# Designing a minibinder against a WxL domain

The target is a WxL domain-containing protein from Streptosporangiaceae, and the sequence shown may be just one of its domains.

Target sequence: MTLTELTSSFTLTGVPRDVVTTAAPVTMRVTTNNFAGYTVTVQPTTPNLLPSIAGSTDVIPASLLEVSGPAQVGTFTPLNPGTPVVVDTKPSASASTGDVIANNYRITIPFVRPDIYRGTLNYIATTL

The site is mostly strand. It takes in the stretch from target M1 to R17, the stretch from F111 to L128, and scattered residues such as V26, L49, I60 and I107.

Our starting design, a 74-residue minibinder: SPARVYVRRYPPMSPAEIARMLEIIRRQYREAERRAEEEGLDEEERWRHAQNFIVIDHDRREYQREGEPEPPPQ

Computed backbone of the complex, before any changes:
């Protein structure tokens, strides 16, 4: 099984209280011939998105970031540092050329110091 | 059988992109300081209109059953 062509990064911008959503989806390709199928999960690597300006102690909880993939069926699910969120599941092998999966991200911007808040998401493809 | 995990890391956002975002933030901070001096604004009022950037990098992992071929490098 492979997970390829994953969008390398995205940016959400806004002022406090804005609800902002990715303009272009995060896309990836899953390829597997496993008959039982597969899942794709996403999880932040740290509990907080961290500030970039030296001396700042403001953080954004990673759980404020929400994901919508096929498994969400048009809704958004908060990320969870303790438990991967399932963004796609399929009870069969992928297409021979791979299945393209799209995720969108949303956040309500909290009241924090103006900064670049950075985090990393782990995408995991697992055969069933 | 436990799955094997192959980790591929995508490159982070470029230093030039980060520098541009930081310059925007620094300009907003300077403007907020100027307003605070002129109008006596508190911290909330200064930051209410300031942009924040949420920059997310992705790591990916693959699980592979025993006996399956290793995926090619990208």
């Amino acid at each position: 099984m492979t997970l390829t062509e994953l969008t390398s990064s995205f940016t959400l911008t806004g002022v406090p209280r804005d609800v902002v959503t990715t303009a272009a989806p995060v896309t990836m390709r899953v390829t597997t011939n496993n008959f039982a199928g597969y899942t794709v999960t996403v999880q932040p690597t740290t509990p907080n998105l961290l500030p970039s300006i030296a001396g700042s102690t403001d953080v954004i909880p990673a759980s404020l970031l929400e994901v919508s993939g096929p498994a969400q069926v048009g809704t958004f699910t908060p990320l969870n540092p303790g438990t991967p969120v399932v963004v796609d599941t399929k009870p069969s092998a992928s297409a021979s050329t791979g299945d393209v999966i799209a995720n969108n991200y949303r956040i309500t911007i909290p009241f924090v110091r103006p900064d670049i808040y950075r985090g990393t998401l782990n995408y995991i493809a697992t055969t069933l | 059988s436990p799955a094997r995990v192959y980790v591929r890391r995508y490159p982070p956002m470029s230093p030039a992109e980060i520098a541009r975002m930081l310059e925007i933030i620094r300009r907003q901070y300077r403007e907020a300081e100027r307003r605070a001096e002129e109008e006596g604004l508190d911290e909330e009022e200064r930051w209410r209109h300031a942009q924040n950037f949420i920059v997310i990098d992705h790591d990916r992992r693959e699980y592979q059953r025993e006996g399956e071929p290793e995926p090619p490098p990208q």

Every structure and outcome here is a model's prediction, and none comes from an experiment. The starting design has no dependable placement on the target. Each step makes substitutions in the current lead, the best design so far, and is judged against it.

## Step 1

Q: Binder M21 lies in helix 1, E43 in helix 2, and F53 and R61 in strand 2, none with known contacts. Does M21->Y/E43->P/F53->L/R61->Y cost us anything in binding?

A: Yes, predicted binding falls. The variant is still unplaced, so contacts cannot explain why, though proline may disturb helix 2. We keep the starting design.

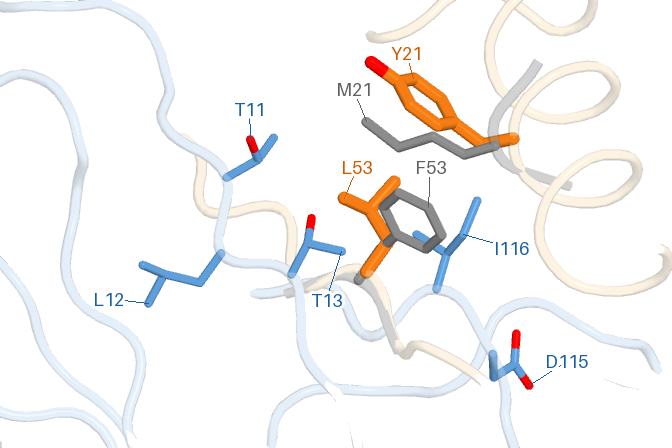
Binder F53->L and M21->Y with target T11, T13 and I116; old side chains are gray, new ones orange and target residues blue. These views use one predicted model apiece and draw its polar contacts as dashes; the text counts only contacts that most of the models share.

## Step 2

Q: Binder A50 sits in the loop before strand 2 and I54 within that strand, neither with an established partner. Is A50->R/I54->V worth pursuing?

A: No, it is predicted to bind worse and is dropped. Without a reliable complex, we cannot tell whether the added charge or the shorter side chain matters.

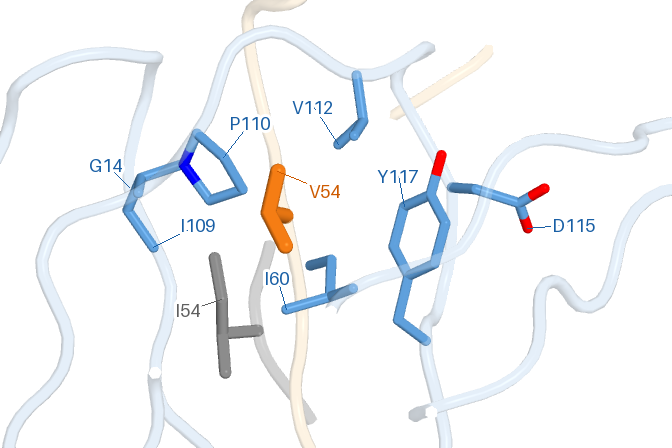
Binder I54->V with target I60, I109 and Y117, the old binder laid onto the new pose.

## Step 3

Q: Binder I25 in helix 1 and Y63 in strand 2 also lack known contacts. Should I25->E/Y63->S be considered a downgrade?

A: Yes, the model rates it a downgrade, and we discard it. Both substitutions remove nonpolar surface, but the placement remains too uncertain to reveal a cause.

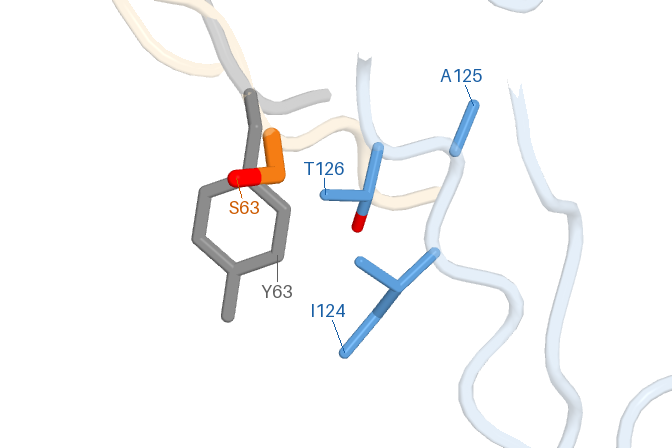
Binder Y63->S with target I124, A125 and T126.

## Step 4

Q: Binder D57 is in strand 2 and E68 in the tail, their partners unknown. How does D57->P/E68->I alter recognition of the target?

A: Predicted recognition worsens, so the starting design stays. No trustworthy pose emerges. Proline has no backbone NH to donate, which may make it a poor fit for this strand.

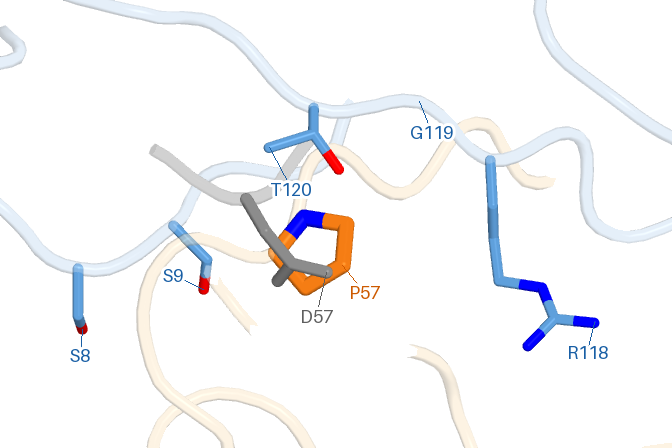
Binder D57->P with target S9, R118 and G119.

## Step 5

Q: Binder M13, in the loop before helix 1, and Y63, in strand 2, have no defined contacts. Would M13->Q/Y63->R make the binder bind any differently?

A: Yes, far more strongly by prediction, and this becomes the current lead. A credible complex appears. Binder Q13 hydrogen-bonds to target S9, while binder R63 lies against target I124 and T126 and pairs its backbone with target A125 and T127.

Arginine's long stem can cover a strand surface while its charge stays in water. That may help hold the strand in register, but either substitution could be responsible.

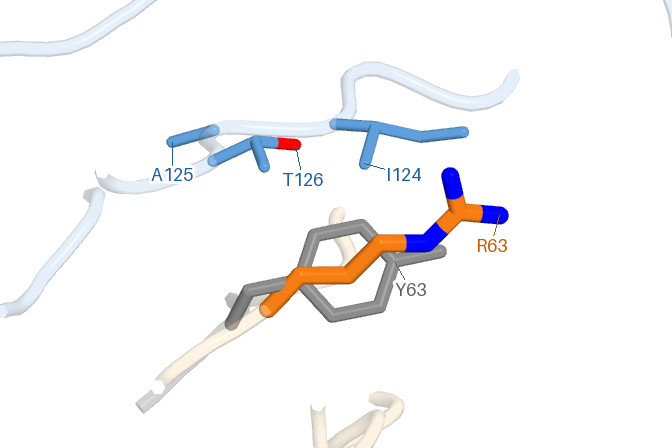
Binder Y63->R with target I124, A125 and T126.

## Step 6

Q: In strand 2, binder N52 pairs with target G14, touches P114 and hydrogen-bonds to the D115 backbone. Binder E62 contacts target T2 and L3, bonding to the latter's backbone. Plainly, does N52->K/E62->N help or harm?

A: It greatly harms predicted binding and is rejected. The complex is no longer well defined. Asparagine's compact amide may link the target's two stretches in a way lysine cannot, though shortening E62 could also matter.

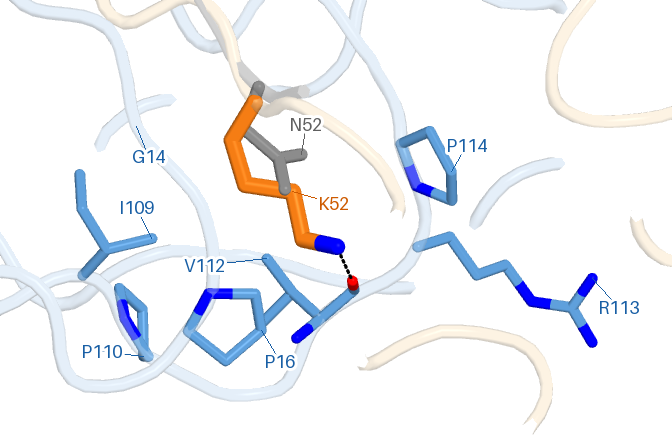
Binder N52->K with target G14, P16 and P114.

## Step 7

Q: Binder Y29, in helix 1, meets target I53, R113 and P114. Binder loop residues A50 and Q51 touch target P114 and T13 respectively, just before N52 and its bonds to target G14 and D115. Does Y29->W/A50->K/Q51->N/N52->A cost us anything?

A: Yes, a great deal of predicted binding, so the current lead stands. The model cannot place this variant reliably. Losing N52 is again a suspect, although it never changes alone.

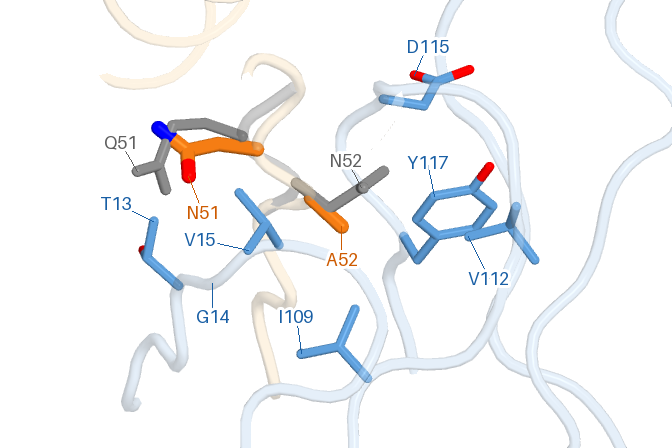
Binder N52->A and Q51->N with target T13, G14 and D115.

## Step 8

Q: Binder Y10, in a loop, rests against target L6 and S8 and hydrogen-bonds to the L6 backbone. Binder Y29 covers target I53, R113 and P114, bonding to the P114 backbone. Is Y10->L/Y29->K worth pursuing?

A: Yes, it is predicted to bind better and becomes the current lead. Binder L10 still touches target L6 and S8, and binder K29 keeps only target P114. Both tyrosines' hydrogen bonds disappear, as do the contacts of binder Q13 with target S9 and binder I25 with target I53. These losses do not explain the gain, but they suggest that those interactions are dispensable.

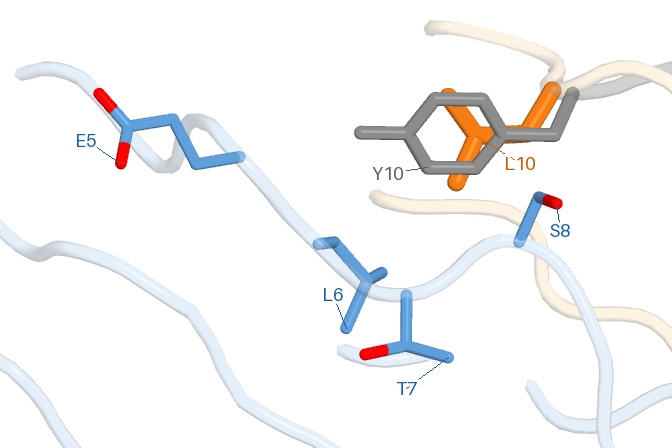
Binder Y10->L with target L6, T7 and S8.

## Step 9

Q: Binder I25 touches target P114 and D115, and binder R60 in strand 2 bonds to the target L3 backbone. Binder R63 rests on target T126, and the tail's Q74 on target T4. Is I25->F/R60->K/R63->M/Q74->E a downgrade?

A: Yes, a severe predicted downgrade, and we set it aside. The pose becomes uncertain. Phenylalanine may crowd the helix face, or methionine may be a poor stand-in for arginine; the causes cannot be separated.

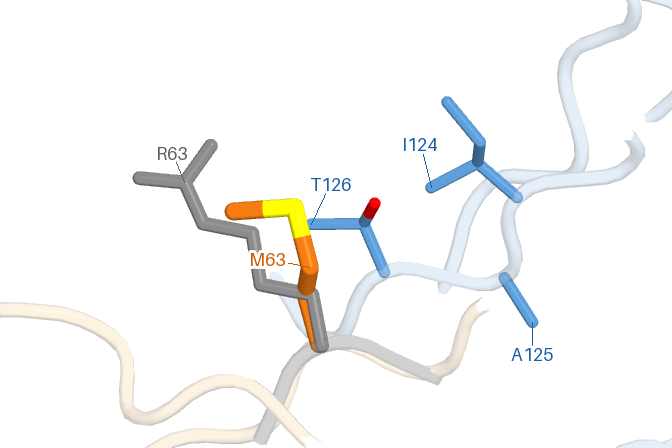
Binder R63->M with target I124, A125 and T126.

## Step 10

Q: Binder Q51 touches target T13, and binder R60 contacts target L3. Binder R61 lies over target I124 and pairs with Y123 and A125, while binder E68 grazes target N34. How does Q51->M/R60->Y/R61->E/E68->D alter recognition?

A: Predicted recognition improves, giving a new current lead. Binder M51 reaches target T13 and G14. Binder Y60 gives up the hydrogen bond to target L3 but spreads across L3, L6 and Y123. Binder E61 keeps its backbone pairing and adds a hydrogen bond to target N122. Binder D68 only brushes target N34 and T127, and binder R63 regains target I124.

Covering the nonpolar patch and finding a polar partner are both plausible contributions.

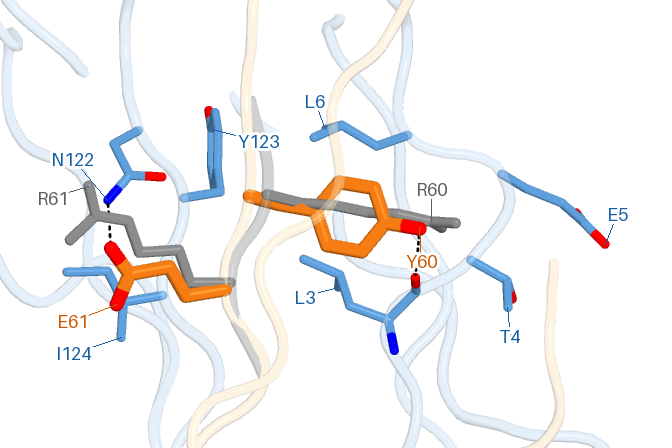
Binder R61->E and R60->Y with target L3, L6, N122 and Y123.

## Step 11

Q: Binder K29 touches target P114. Binder E44, in helix 2, forms a salt bridge with target R17 and contacts F111, and the tail's P71 rests on target T2. Would K29->P/E44->Q/P71->Y change binding?

A: Yes, the model expects much weaker binding, so we drop it. Binder P29 still meets target P114, but neutral Q44 loses the salt bridge and Y71 finds no steady partner. The helices gain contacts with target V112, P114 and I116, while binder L10 leaves target L6 and S8 and binder I18 leaves target R118. Lost charge pairing and a proline-distorted helix are possible causes.

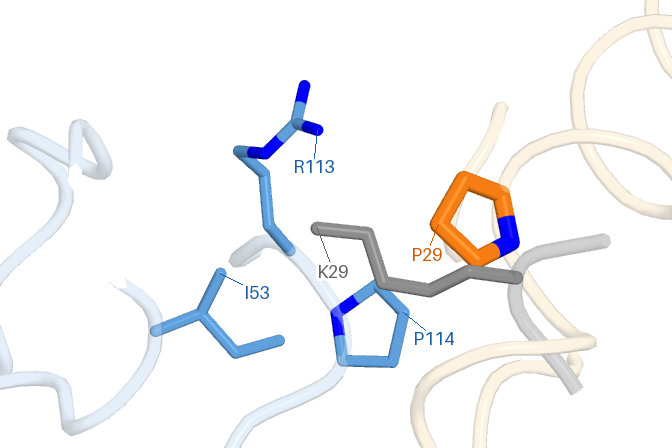
Binder K29->P with target I53, R113 and P114.

## Step 12

Q: Binder R48, in helix 2, grazes target V15 and P16. In strand 2, binder F53 covers target T13 and I116, and binder V55 covers target I116 and R118. Does R48->M/F53->M/V55->A help or harm?

A: It harms predicted binding badly and is not kept. Binder M48 gains target P16, R17 and F111, and binder M53 trades target T13 for T11. Binder A55 loses its side-chain contacts, and binder M21 leaves target T11. Backbone pairing survives at 53 and 55, suggesting that it needs the support of well-fitting hydrophobic side chains around target I116.

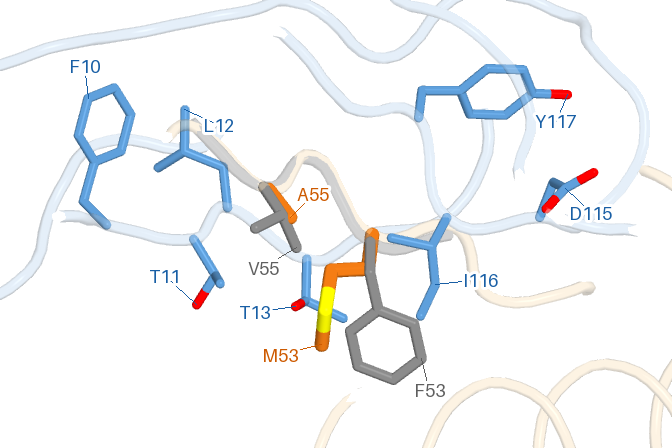
Binder F53->M and V55->A with target T11, T13 and I116.

## Step 13

Q: Binder W47, in helix 2, lies against target R113 and P114. Binder I54 nestles among target L12, I60 and I107, and binder H58 among target L6, F10, V26, L121 and Y123. Binder R63 covers target I124 and T126. Does W47->R/I54->V/H58->Q/R63->Y cost us anything?

A: Yes, the predicted loss is large, and the current lead stays. No convincing complex remains. Valine and glutamine may underfill their pockets, and the new arginine could repel target R113.

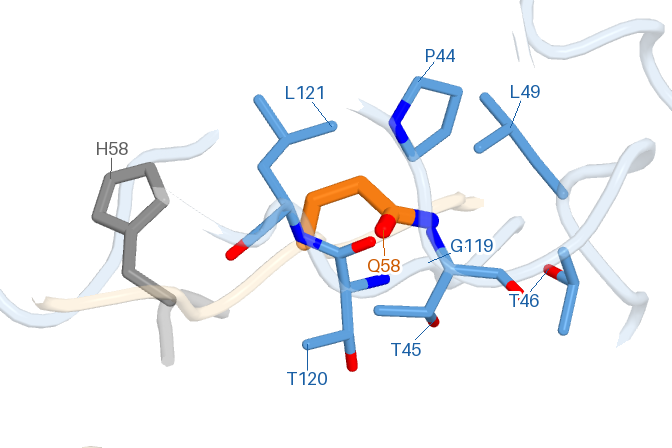
Binder H58->Q with target T45, L49 and L121, the variant laid onto the earlier design's pose.

## Step 14

Q: Binder M21 touches target T11 and I116, and binder I54 sits by target L12. Binder D57 forms a salt bridge with target R118, and binder E62 bonds to the target L3 backbone. Is M21->F/I54->M/D57->N/E62->R worth pursuing?

A: No, it is predicted to bind far worse, and we discard it. Its placement is unresolved. Neutralising D57 rules out the salt bridge, and position 54 may need isoleucine's branched shape, but neither idea is tested alone.

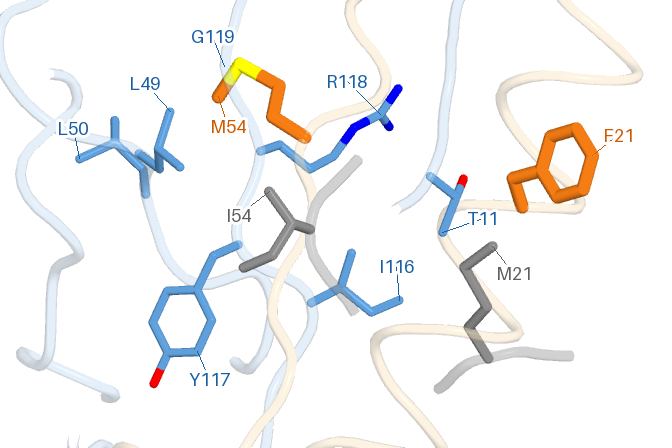
Binder I54->M and M21->F with target T11, L49 and I116, the variant laid onto the earlier design's pose.

## Step 15

Q: Binder Q13 skims target S9, T11 and R118, and binder Y60 covers target L3, L6 and Y123. Binder Q64, in strand 2, touches target M1 and bonds to its backbone. Is Q13->V/Y60->I/Q64->W a downgrade?

A: Yes, a steep one by prediction, so it is rejected. The model loses confidence in the pose, leaving no contacts from which to assign blame.

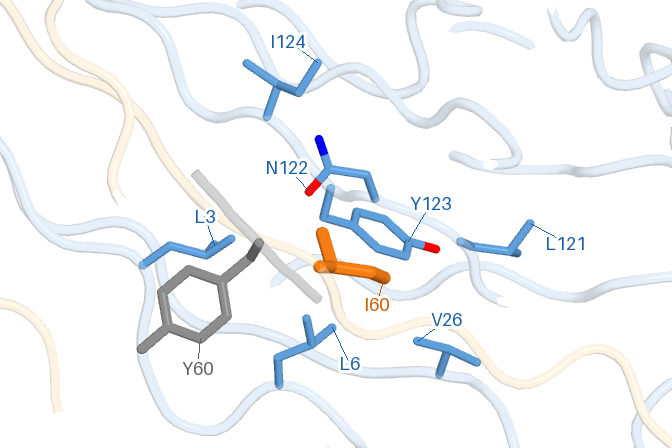
Binder Y60->I with target L3, L6 and Y123, the variant laid onto the earlier design's pose.

## Step 16

Q: Binder I25 touches target P114 and D115, binder R48 grazes target V15 and P16, and binder Y60 covers target L3, L6 and Y123. How does I25->V/R48->A/Y60->I alter recognition?

A: Predicted recognition improves, and the variant becomes the current lead. Binder V25 and A48 keep their predecessors' contacts, and binder I60 retains target L3 and L6 but not Y123. Binder R8 gains a hydrogen bond to the target L3 backbone, while binder H58 and E61 lose some contact with target S9 and N122 respectively.

The contacts do not clearly explain the gain. Since isoleucine is tolerated at 60 here, the loss in step 15 more likely involves Q13->V or Q64->W.

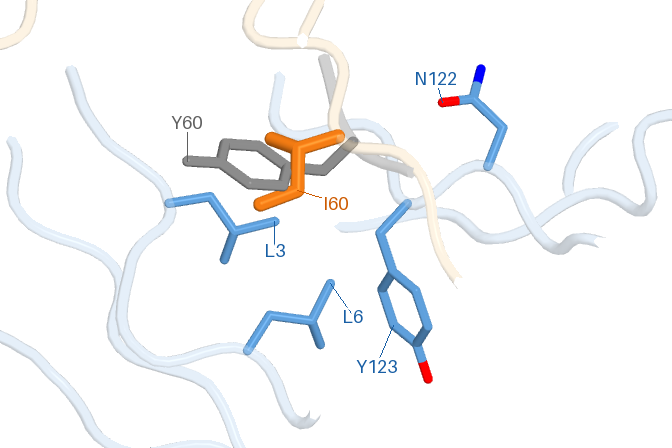
Binder Y60->I with target L3, L6, N122 and Y123.

## The best design

The best design carries forward steps 5, 8, 10 and 16. It is predicted to bind far better than the start, with a confidently modelled interface.

Final sequence: SPARVYVRRLPPQSPAEIARMLEIVRRQKREAERRAEEEGLDEEERWAHAMNFIVIDHDIEERQREGDPEPPPQ

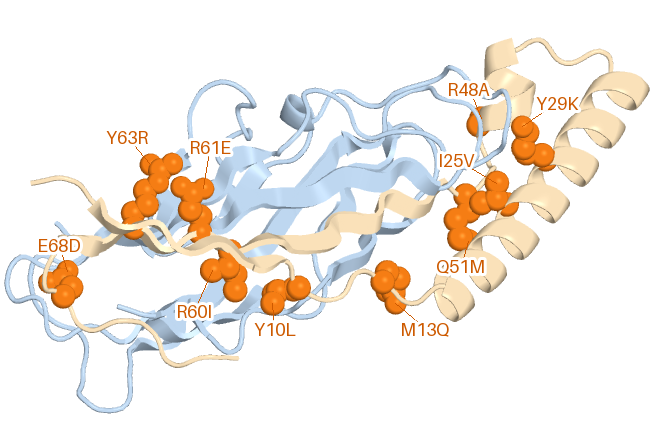
The whole final complex, with the target pale blue, the binder pale orange and side chains that differ from the start as orange spheres.

## What this target wants

The predictions favor a long binder strand, residues 52 to 65, that pairs with target S8 to G14 on one side and D115 to T127 on the other. On one face, they favor branched hydrophobes at binder 54 and 56 near target L12 and F10, histidine at 58, and isoleucine or tyrosine at 60 against target L3 and L6. On the other face, binder F53 and V55 cover target I116, and binder R63 lies across target I124 and T126.

The favored polar partners are binder N52 at the strand's entrance, E61 beside target N122, Q64 beside target M1, and the acids E43, E44 and D57 facing target R113, R17 and R118. The helices add nonpolar contact around target P114 and I116 through binder M21, L22, V25 and W47.

The predictions argue against prolines in the strand or helices, smaller side chains at 54, 55 or 58, replacing N52, and neutralising the salt bridges. Because substitutions always come in groups, each of these preferences remains an inference.